A tyrosine in a short loop between two strands is the landmark of this site on dUTPase, the enzyme that hydrolyses dUTP. The strands add a tryptophan, a proline and another tyrosine, with charged residues nearby. The binder is a 68-residue helical minibinder.

Target sequence: MKLERLFEIQKTLDEKIVENKGLQGENLLDKKVLALQVELGECANEYRVFKFWSNDQEPRTAWKQPSYRGGYIERNLVLEEYVDCLHFILSIGLELSISGNVVRNERFNKNRNVIQQFTSMFVAISDLLGNIWLDRPAGIVDQYHDMVTQFILLGEKLGFTGEQIEQAYLDKNKVNHERQANGY

Starting binder: DPGLTPIEFVNKVAREYMAPGEDPDTAADLHQSLGEFLTEAIQEDPDPKVRATALRNLIELRALVAAQ

Predicted complex (target, then binder):
């Protein structure tokens, strides 16, 4: 997955949203961080393995639904929610003026199980937010890099390749552009 | 399916995907899938009777979701 290119693609969408909604000059960091937390929870909800109270704990990676034109289509609902997180991660980075090579290989810990990796991601988001509130520039950069690193590791734990993630991001970005063109 | 008209198919899918007894997260996924299906039918079917059937089911779906 080539994060540098994805930052450029995301920048175009973000600029259209700001223009279409009249958000020039507004600080959107707190809203984007909350949105990221919501999408991360939705990703965990589709992965389902933590739902010890349920008879259905299987990840929704092959969700079949009817198509109007007949037959059924198959969706990876976990991957869709993971990509929704990626959208906000890239957008947060752009608002912080952080992009490019943001993965910190020295922080890559493969010993966590998937539940621990989800909770580690929530911790990473909270640590970033704390540094934003305290206005600590060096801490903000460090925690953003850690958050992205935890997110990449989460994708590996969920079984996604960089190619799957990039293609799903591009597909979703096209839908988001269409929504902006239609007044959403 | 040669046994179902378009209207019968729309109603069959709607009944299946709005059926009670699923856990809340599964019901949400089914309802989202149904909403997408019905929206496609409303926007694209050339037959106004099929579009009306899809719209009626979408209104019912939205009422069901709002009650939860």
């Amino acid at each position: 997955m080539k994060l540098e290119r994805l930052f450029e693609i995301q920048k175009t969408l973000d600029e259209k949203i700001v223009e279409n909604k009249g958000l020039q000059g507004e600080n959107l960091l707190d809203k984007k961080v909350l949105a990221l937390q919501v999408e991360l929870g939705e990703c965990a909800n589709e992965y389902r393995v933590f739902k010890f109270w349920s008879n259905d704990q299987e990840p929704r990676t092959a969700w079949k639904q009817p198509s109007y034109r007949g037959g059924y289509i198959e969706r990876n609902l976990v991957l869709e929610e993971y990509v929704d997180c990626l959208h906000f991660i890239l957008s947060i980075g752009l608002e912080l003026s952080i992009s490019g090579n943001v993965v910190r290989n020295e922080r890559f810990n493969k010993n966590r199980n998937v539940i621990q990796q989800f909770t580690s991601m929530f911790v990473a988001i909270s640590d970033l937010l704390g540094n934003i509130w305290l206005d600590r520039p060096a801490g903000i950069v460090d925690q953003y890099h850690d958050m992205v690193t935890q997110f990449i590791l989460l994708g590996e734990k969920l079984g996604f390749t960089g190619e799957q993630i990039e293609q799903a991001y591009l597909d979703k970005n096209k839908v988001n552009h269409e929504r902006q063109a239609n007044g959403y | 399916d040669p046994g179902l008209t378009p209207i019968e198919f729309v109603n069959k899918v709607a009944r299946e995907y709005m059926a009670p007894g699923e856990d809340p997260d599964t019901a949400a996924d089914l309802h989202q899938s149904l909403g997408e299906f019905l929206t496609e039918a409303i926007q694209e079917d050339p037959d106004p009777k099929v579009r009306a059937t899809a719209l009626r089911n979408l209104i019912e779906l939205r009422a069901l979701v709002a009650a939860q």

All structures and binding effects here are computed, and confirming them would take experiments. Mutations are always in the binder, and each trial is compared with the working design, the best variant so far.

## Trial 1: Tyr17→Ala/Asp25→Asn

Binder Tyr17 rests against target Pro66, and binder Asp25 forms a salt bridge with target Lys51. If Tyr17→Ala/Asp25→Asn is introduced, binding is predicted to weaken. The variant cannot be placed reliably on the target. Losing the ring's packing or the charge pair could be responsible, and this trial cannot separate them. The starting binder remains the working design.

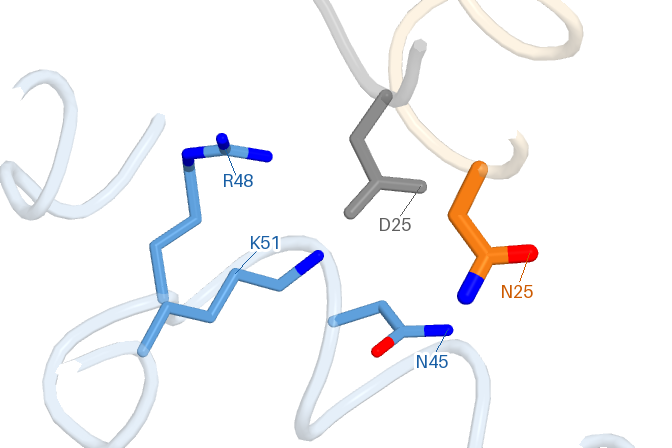
Binder Asp25→Asn, with the old side chain in gray, the new one in orange, and target Asn45, Arg48 and Lys51 in blue. Dashes in these pictures mark polar contacts in a single prediction; the text goes by what most predictions agree on, which may be fewer bonds.

## Trial 2: Asp29→Asn

Binder Asp29 lies against target Trp63 and Leu77, paired with the target's Arg60 but close to its negatively charged Glu46. With Asp29→Asn in place, predicted binding stays about level. Asn29 keeps the packing and hydrogen bonds to Glu46, while the salt bridge disappears. Relief from repulsion may roughly cancel the lost attraction. The working design keeps Asp29.

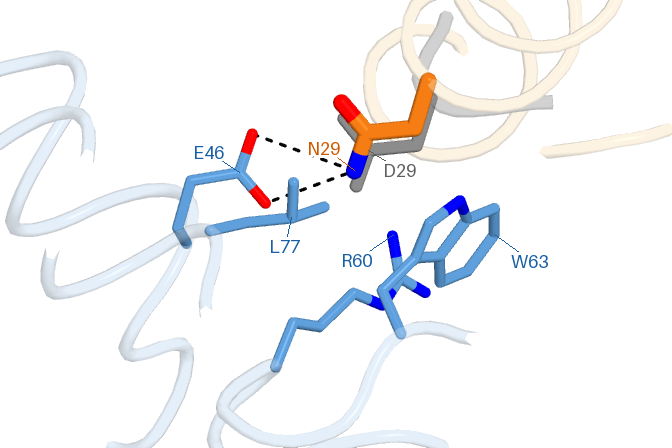
Binder Asp29→Asn among target Glu46, Arg60, Trp63 and Leu77.

## Trial 3: Asp29→Val/Glu36→Ala

Here binder Asp29, the partner of target Arg60, changes along with binder Glu36, which hydrogen bonds to target Gln65 and pairs with target Arg75. Honestly, the double mutant looks like a step backward in predicted binding. No dependable pose emerges. Neither replacement can form a salt bridge, so leaving those arginines unpartnered is a plausible cause. Both mutations are dropped.

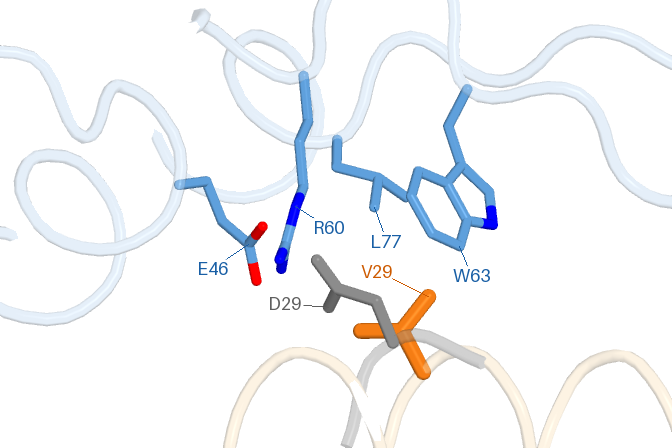
Binder Asp29→Val with target Glu46, Arg60, Trp63 and Leu77.

## Trial 4: Asp29→Arg/Ala41→Val

Binder Asp29 sits near target Glu46 and Arg60, while Ala41, farther along the binder's second helix, touches the landmark, target Tyr68. If Asp29→Arg/Ala41→Val is introduced, binding is expected to improve, and this becomes the working design.

Arg29 lies against target Arg60 and Trp63, despite positive charges close by on target Arg60 and Arg75. Val41 packs against Tyr68, and binder Phe9 now meets target Gly70, Gly71 and Tyr72. Binder Thr26 loses its hydrogen bond to Arg60, and target Gln65 loses packing from binder Ser33 and a hydrogen bond from binder Glu36. Added packing probably outweighs these costs, though neither mutation can be credited alone.

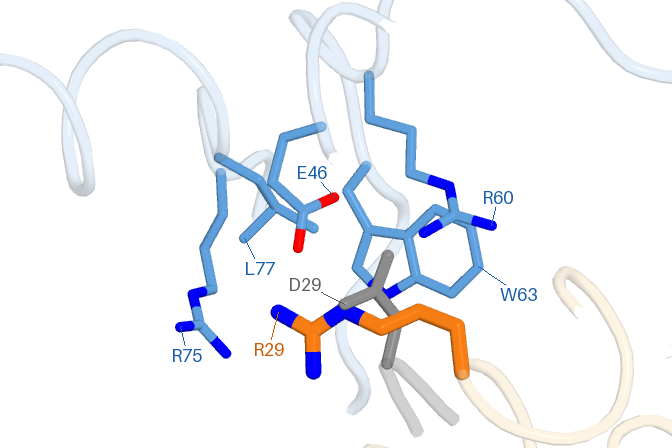
Binder Asp29→Arg among target Glu46, Arg60, Trp63, Arg75 and Leu77.

## Trial 5: Phe9→Leu/Leu30→Ile

Binder Phe9 covers target Gly70, Gly71 and Tyr72, and binder Leu30 touches target Trp63. With Phe9→Leu/Leu30→Ile in place, modelled binding falls. Ile30 still reaches Trp63, but Leu9 makes no lasting contact, and binder Val13 comes away from Tyr72. A flat ring may cover glycine backbone better than leucine does, although isoleucine's branching could also matter. Neither mutation is kept.

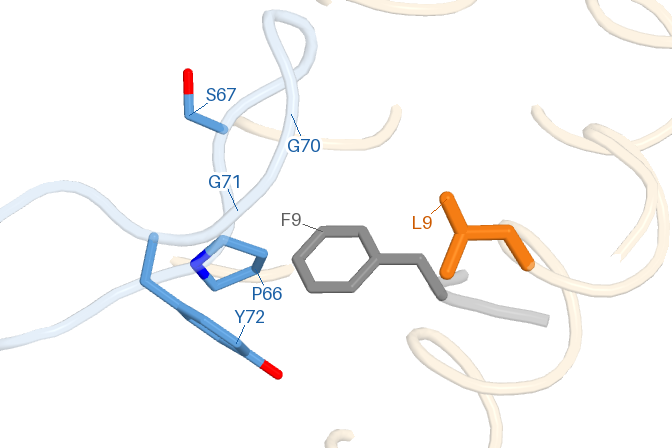
Binder Phe9→Leu beside target Pro66, Ser67, Gly70, Gly71 and Tyr72.

## Trial 6: Glu16→Thr

Glu16, in the binder's first helix, hydrogen bonds to target Tyr72. Honestly, the Glu16→Thr mutant looks like a setback in the prediction. Thr16 has no consistent target contact, and packing is lost between binder Phe9 and target Gly70 and between binder Val13 and Tyr72. Hydrogen bonds gained along the second helix apparently do not compensate. Threonine is probably too short to reach, and Glu16 stays.

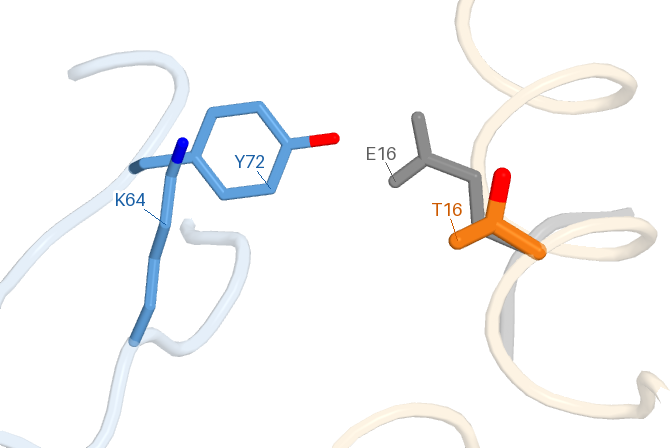
Binder Glu16→Thr near target Lys64 and Tyr72.

## Trial 7: Asp23→Ser

Asp23, in a binder loop, forms a salt bridge with target Arg48, hydrogen bonds to target Ser54 and touches target Asp56. If Asp23→Ser is introduced, binding is predicted to weaken sharply. The pose is too uncertain to assign contacts. Serine can hydrogen bond but is shorter and uncharged, which suggests that the carboxylate helps anchor this loop. The working design is unchanged.

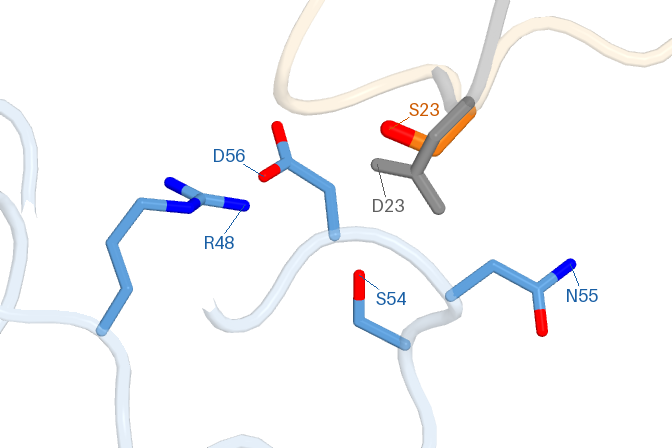
Binder Asp23→Ser with target Arg48, Ser54, Asn55 and Asp56.

## Trial 8: Asp23→Tyr/Asp45→Met

Binder Asp23 holds target Arg48 and Ser54, whereas binder Asp45 only grazes target Tyr68. With Asp23→Tyr/Asp45→Met in place, computed binding falls steeply, and there is no trustworthy pose. Given the serine result, losing Asp23 could be enough to explain this, but tyrosine's bulk or the methionine may contribute. Both mutations are discarded.

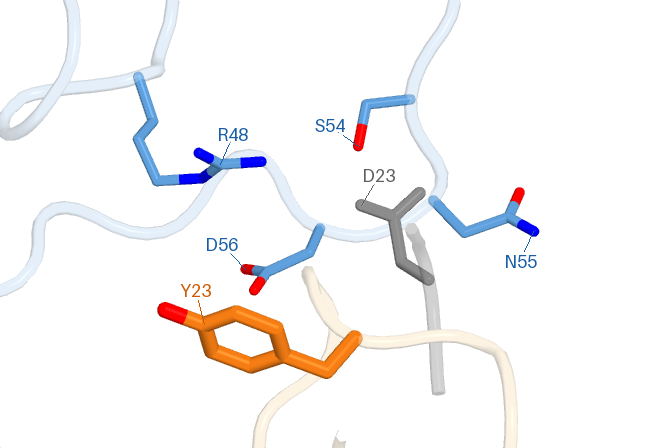
Binder Asp23→Tyr, overlaid on the earlier design's pose, with target Arg48, Ser54, Asn55 and Asp56.

## Trial 9: Glu44→Gln

Binder Glu44 leans on target Tyr68. Honestly, the Glu44→Gln mutant looks like an improvement in predicted binding, and it becomes the working design. Gln44 touches the same ring. Elsewhere, the charge of binder Arg29 is no longer close to that of target Arg60, and binder Asp23 leaves target Asp56. A neutral amide may be easier to shield from water against an aromatic ring, but the contacts do not settle the reason.

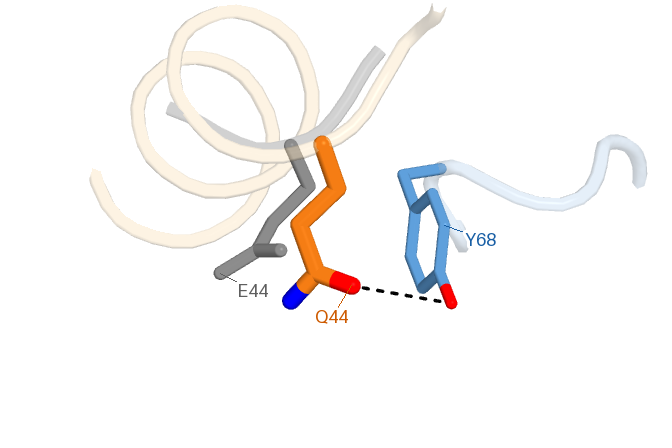
Binder Glu44→Gln beside target Tyr68.

## Trial 10: Arg29→Met/Glu36→Leu

Binder Arg29 lies across target Arg60, Trp63 and Leu77, near the target Arg75 that pairs with binder Glu36. If Arg29→Met/Glu36→Leu is introduced, binding is expected to weaken greatly. The complex is too uncertain to inspect. As in trial 3, both positions become nonpolar and the acid facing Arg75 is removed. That salt bridge is a reasonable suspect, but neither trial isolates it. Arg29 and Glu36 stay.

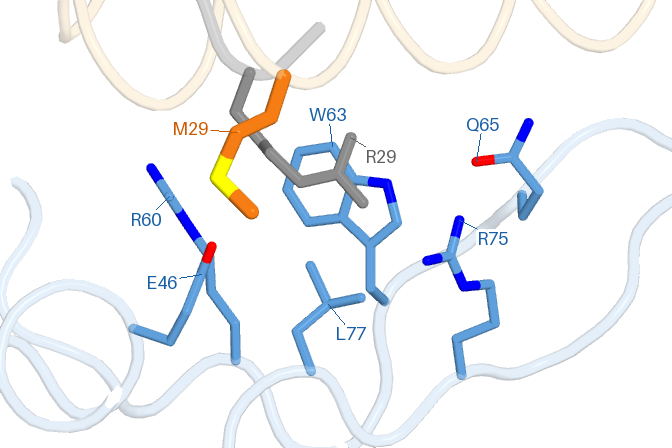
Binder Arg29→Met, overlaid on the earlier design's pose, with target Glu46, Arg60, Trp63, Gln65, Arg75 and Leu77.

## Trial 11: Val41→Ile

Binder Val41 sits against target Tyr68. With Val41→Ile in place, predicted binding falls. Ile41 touches the same tyrosine, while the distant binder Asp23 comes near the like charge of target Asp56. The extra carbon might shift how the helix seats, though the local contacts offer no explanation. Val41 is retained.

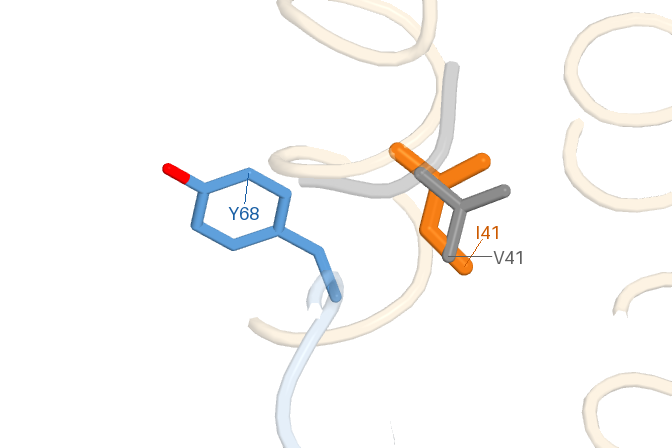
Binder Val41→Ile beside target Tyr68.

## Trial 12: Gly21→Val

Gly21, in the loop between the binder's first two helices, has no regular contact with the target. Honestly, the Gly21→Val mutant looks like a step forward in modelled binding, and it is carried into the working design. Val21 also stays off the target, but its neighbour Glu22 gains a hydrogen bond to target Asn55. The charge of binder Arg29 again approaches target Arg60. The benefit may be indirect, with valine restricting a flexible loop so that Glu22 is better positioned.

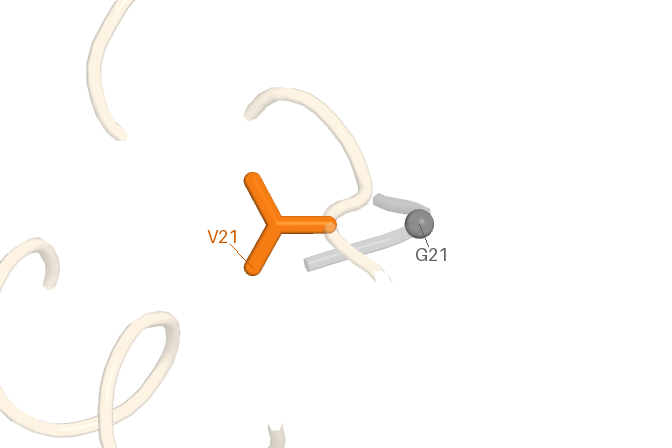
Binder Gly21→Val, with no target residue near enough to be drawn.

## Trial 13: Phe37→Leu

Binder Phe37 spans target Pro66, Ser67 and Tyr68. If Phe37→Leu is introduced, binding is predicted to weaken. Leu37 touches the same residues, binder Phe9 gains contact with Pro66, and binder Gln44 hydrogen bonds to Tyr68, so the contacts alone do not explain the decline. Leucine probably fits this surface less fully than a broad ring. The working design keeps Phe37.

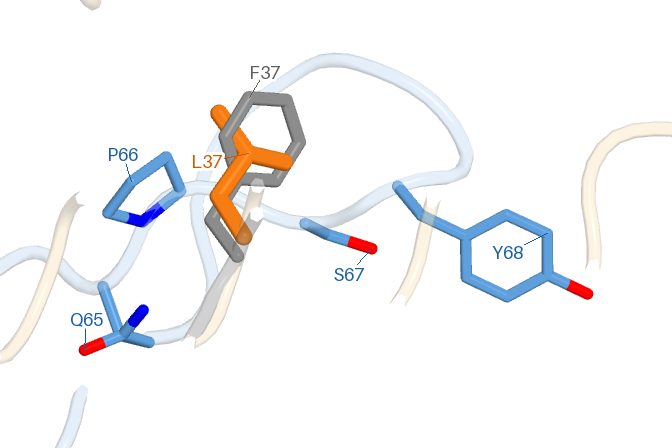
Binder Phe37→Leu with target Gln65, Pro66, Ser67 and Tyr68.

## Trial 14: Asp23→His

Binder Asp23 still pairs with target Arg48 and hydrogen bonds to target Ser54. With Asp23→His in place, computed binding drops. His23 rests against target Asp56 instead, and the hydrogen bond from binder Glu22 to target Asn55 is lost. Like serine and tyrosine, histidine offers Arg48 no negative charge, the likely common problem. Asp23 stays.

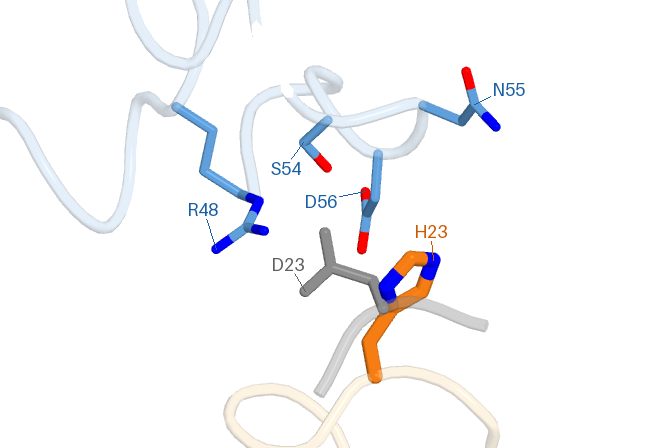
Binder Asp23→His near target Arg48, Ser54, Asn55 and Asp56.

## Trial 15: Phe37→Gln

This mutation puts a polar amide where binder Phe37 covers target Pro66, Ser67 and Tyr68. Honestly, the Phe37→Gln mutant looks like a big step backward in predicted binding. It yields no reliable pose. Leucine gives up the ring but remains hydrophobic, whereas glutamine gives up both properties, which may explain the larger loss. The mutation is not kept.

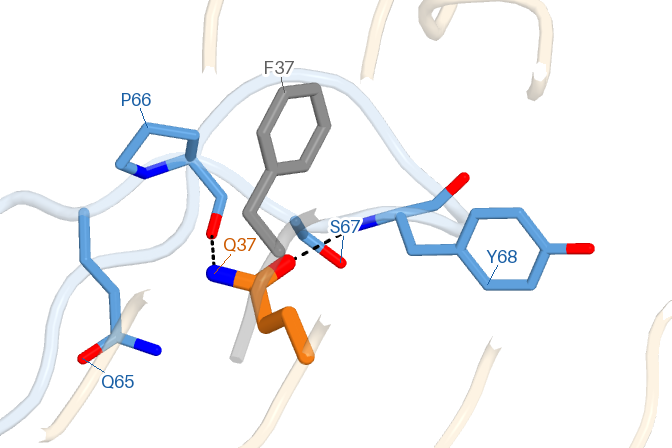
Binder Phe37→Gln beside target Gln65, Pro66, Ser67 and Tyr68.

## What this target wants

The best design overall comes from trial 12 and carries Gly21→Val/Asp29→Arg/Ala41→Val/Glu44→Gln. Its predicted binding is far better than that of the start, and its interface is modelled with confidence.

Final binder: DPGLTPIEFVNKVAREYMAPVEDPDTAARLHQSLGEFLTEVIQQDPDPKVRATALRNLIELRALVAAQ

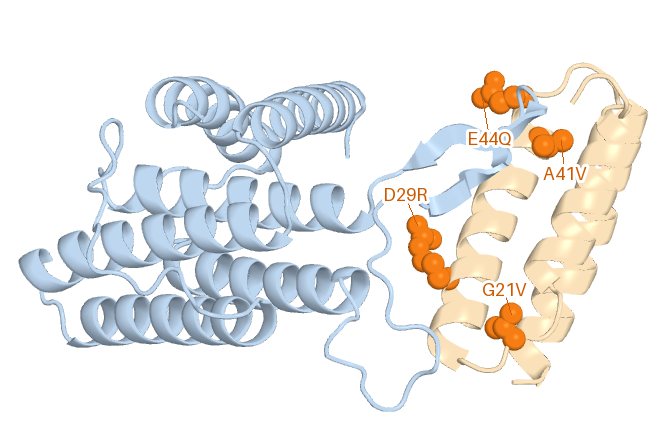
The whole final complex, with the target in pale blue, the binder in pale orange and side chains that differ from the start as orange spheres.

The predictions favor well-fitted packing over the target's strands and Tyr68 loop. On the binder, that means an aromatic ring at 37, valine rather than isoleucine at 41, and neutral glutamine rather than glutamate at 44. The binder's first helix adds Phe9, Val13 and Tyr17 around target Pro66 and Gly70 to Tyr72, with Glu16 long enough to hydrogen bond to Tyr72. Binder Arg29, Leu30 and Ser33 surround target Trp63, although arginine's own contribution is never isolated.

They also favor acids facing the target's basic residues. The clearest case is binder Asp23 at target Arg48. Support for binder Asp25 at target Lys51 and binder Glu36 at target Arg75 comes only from double mutants. In the binder loop, valine is favored over glycine at 21 even without a direct contact.

On this computed evidence, avoid removing the binder's charge at 23, trading the ring at 37 for a smaller or especially a polar side chain, shortening 16, enlarging 41 beyond valine, or making 29 and 36 nonpolar together.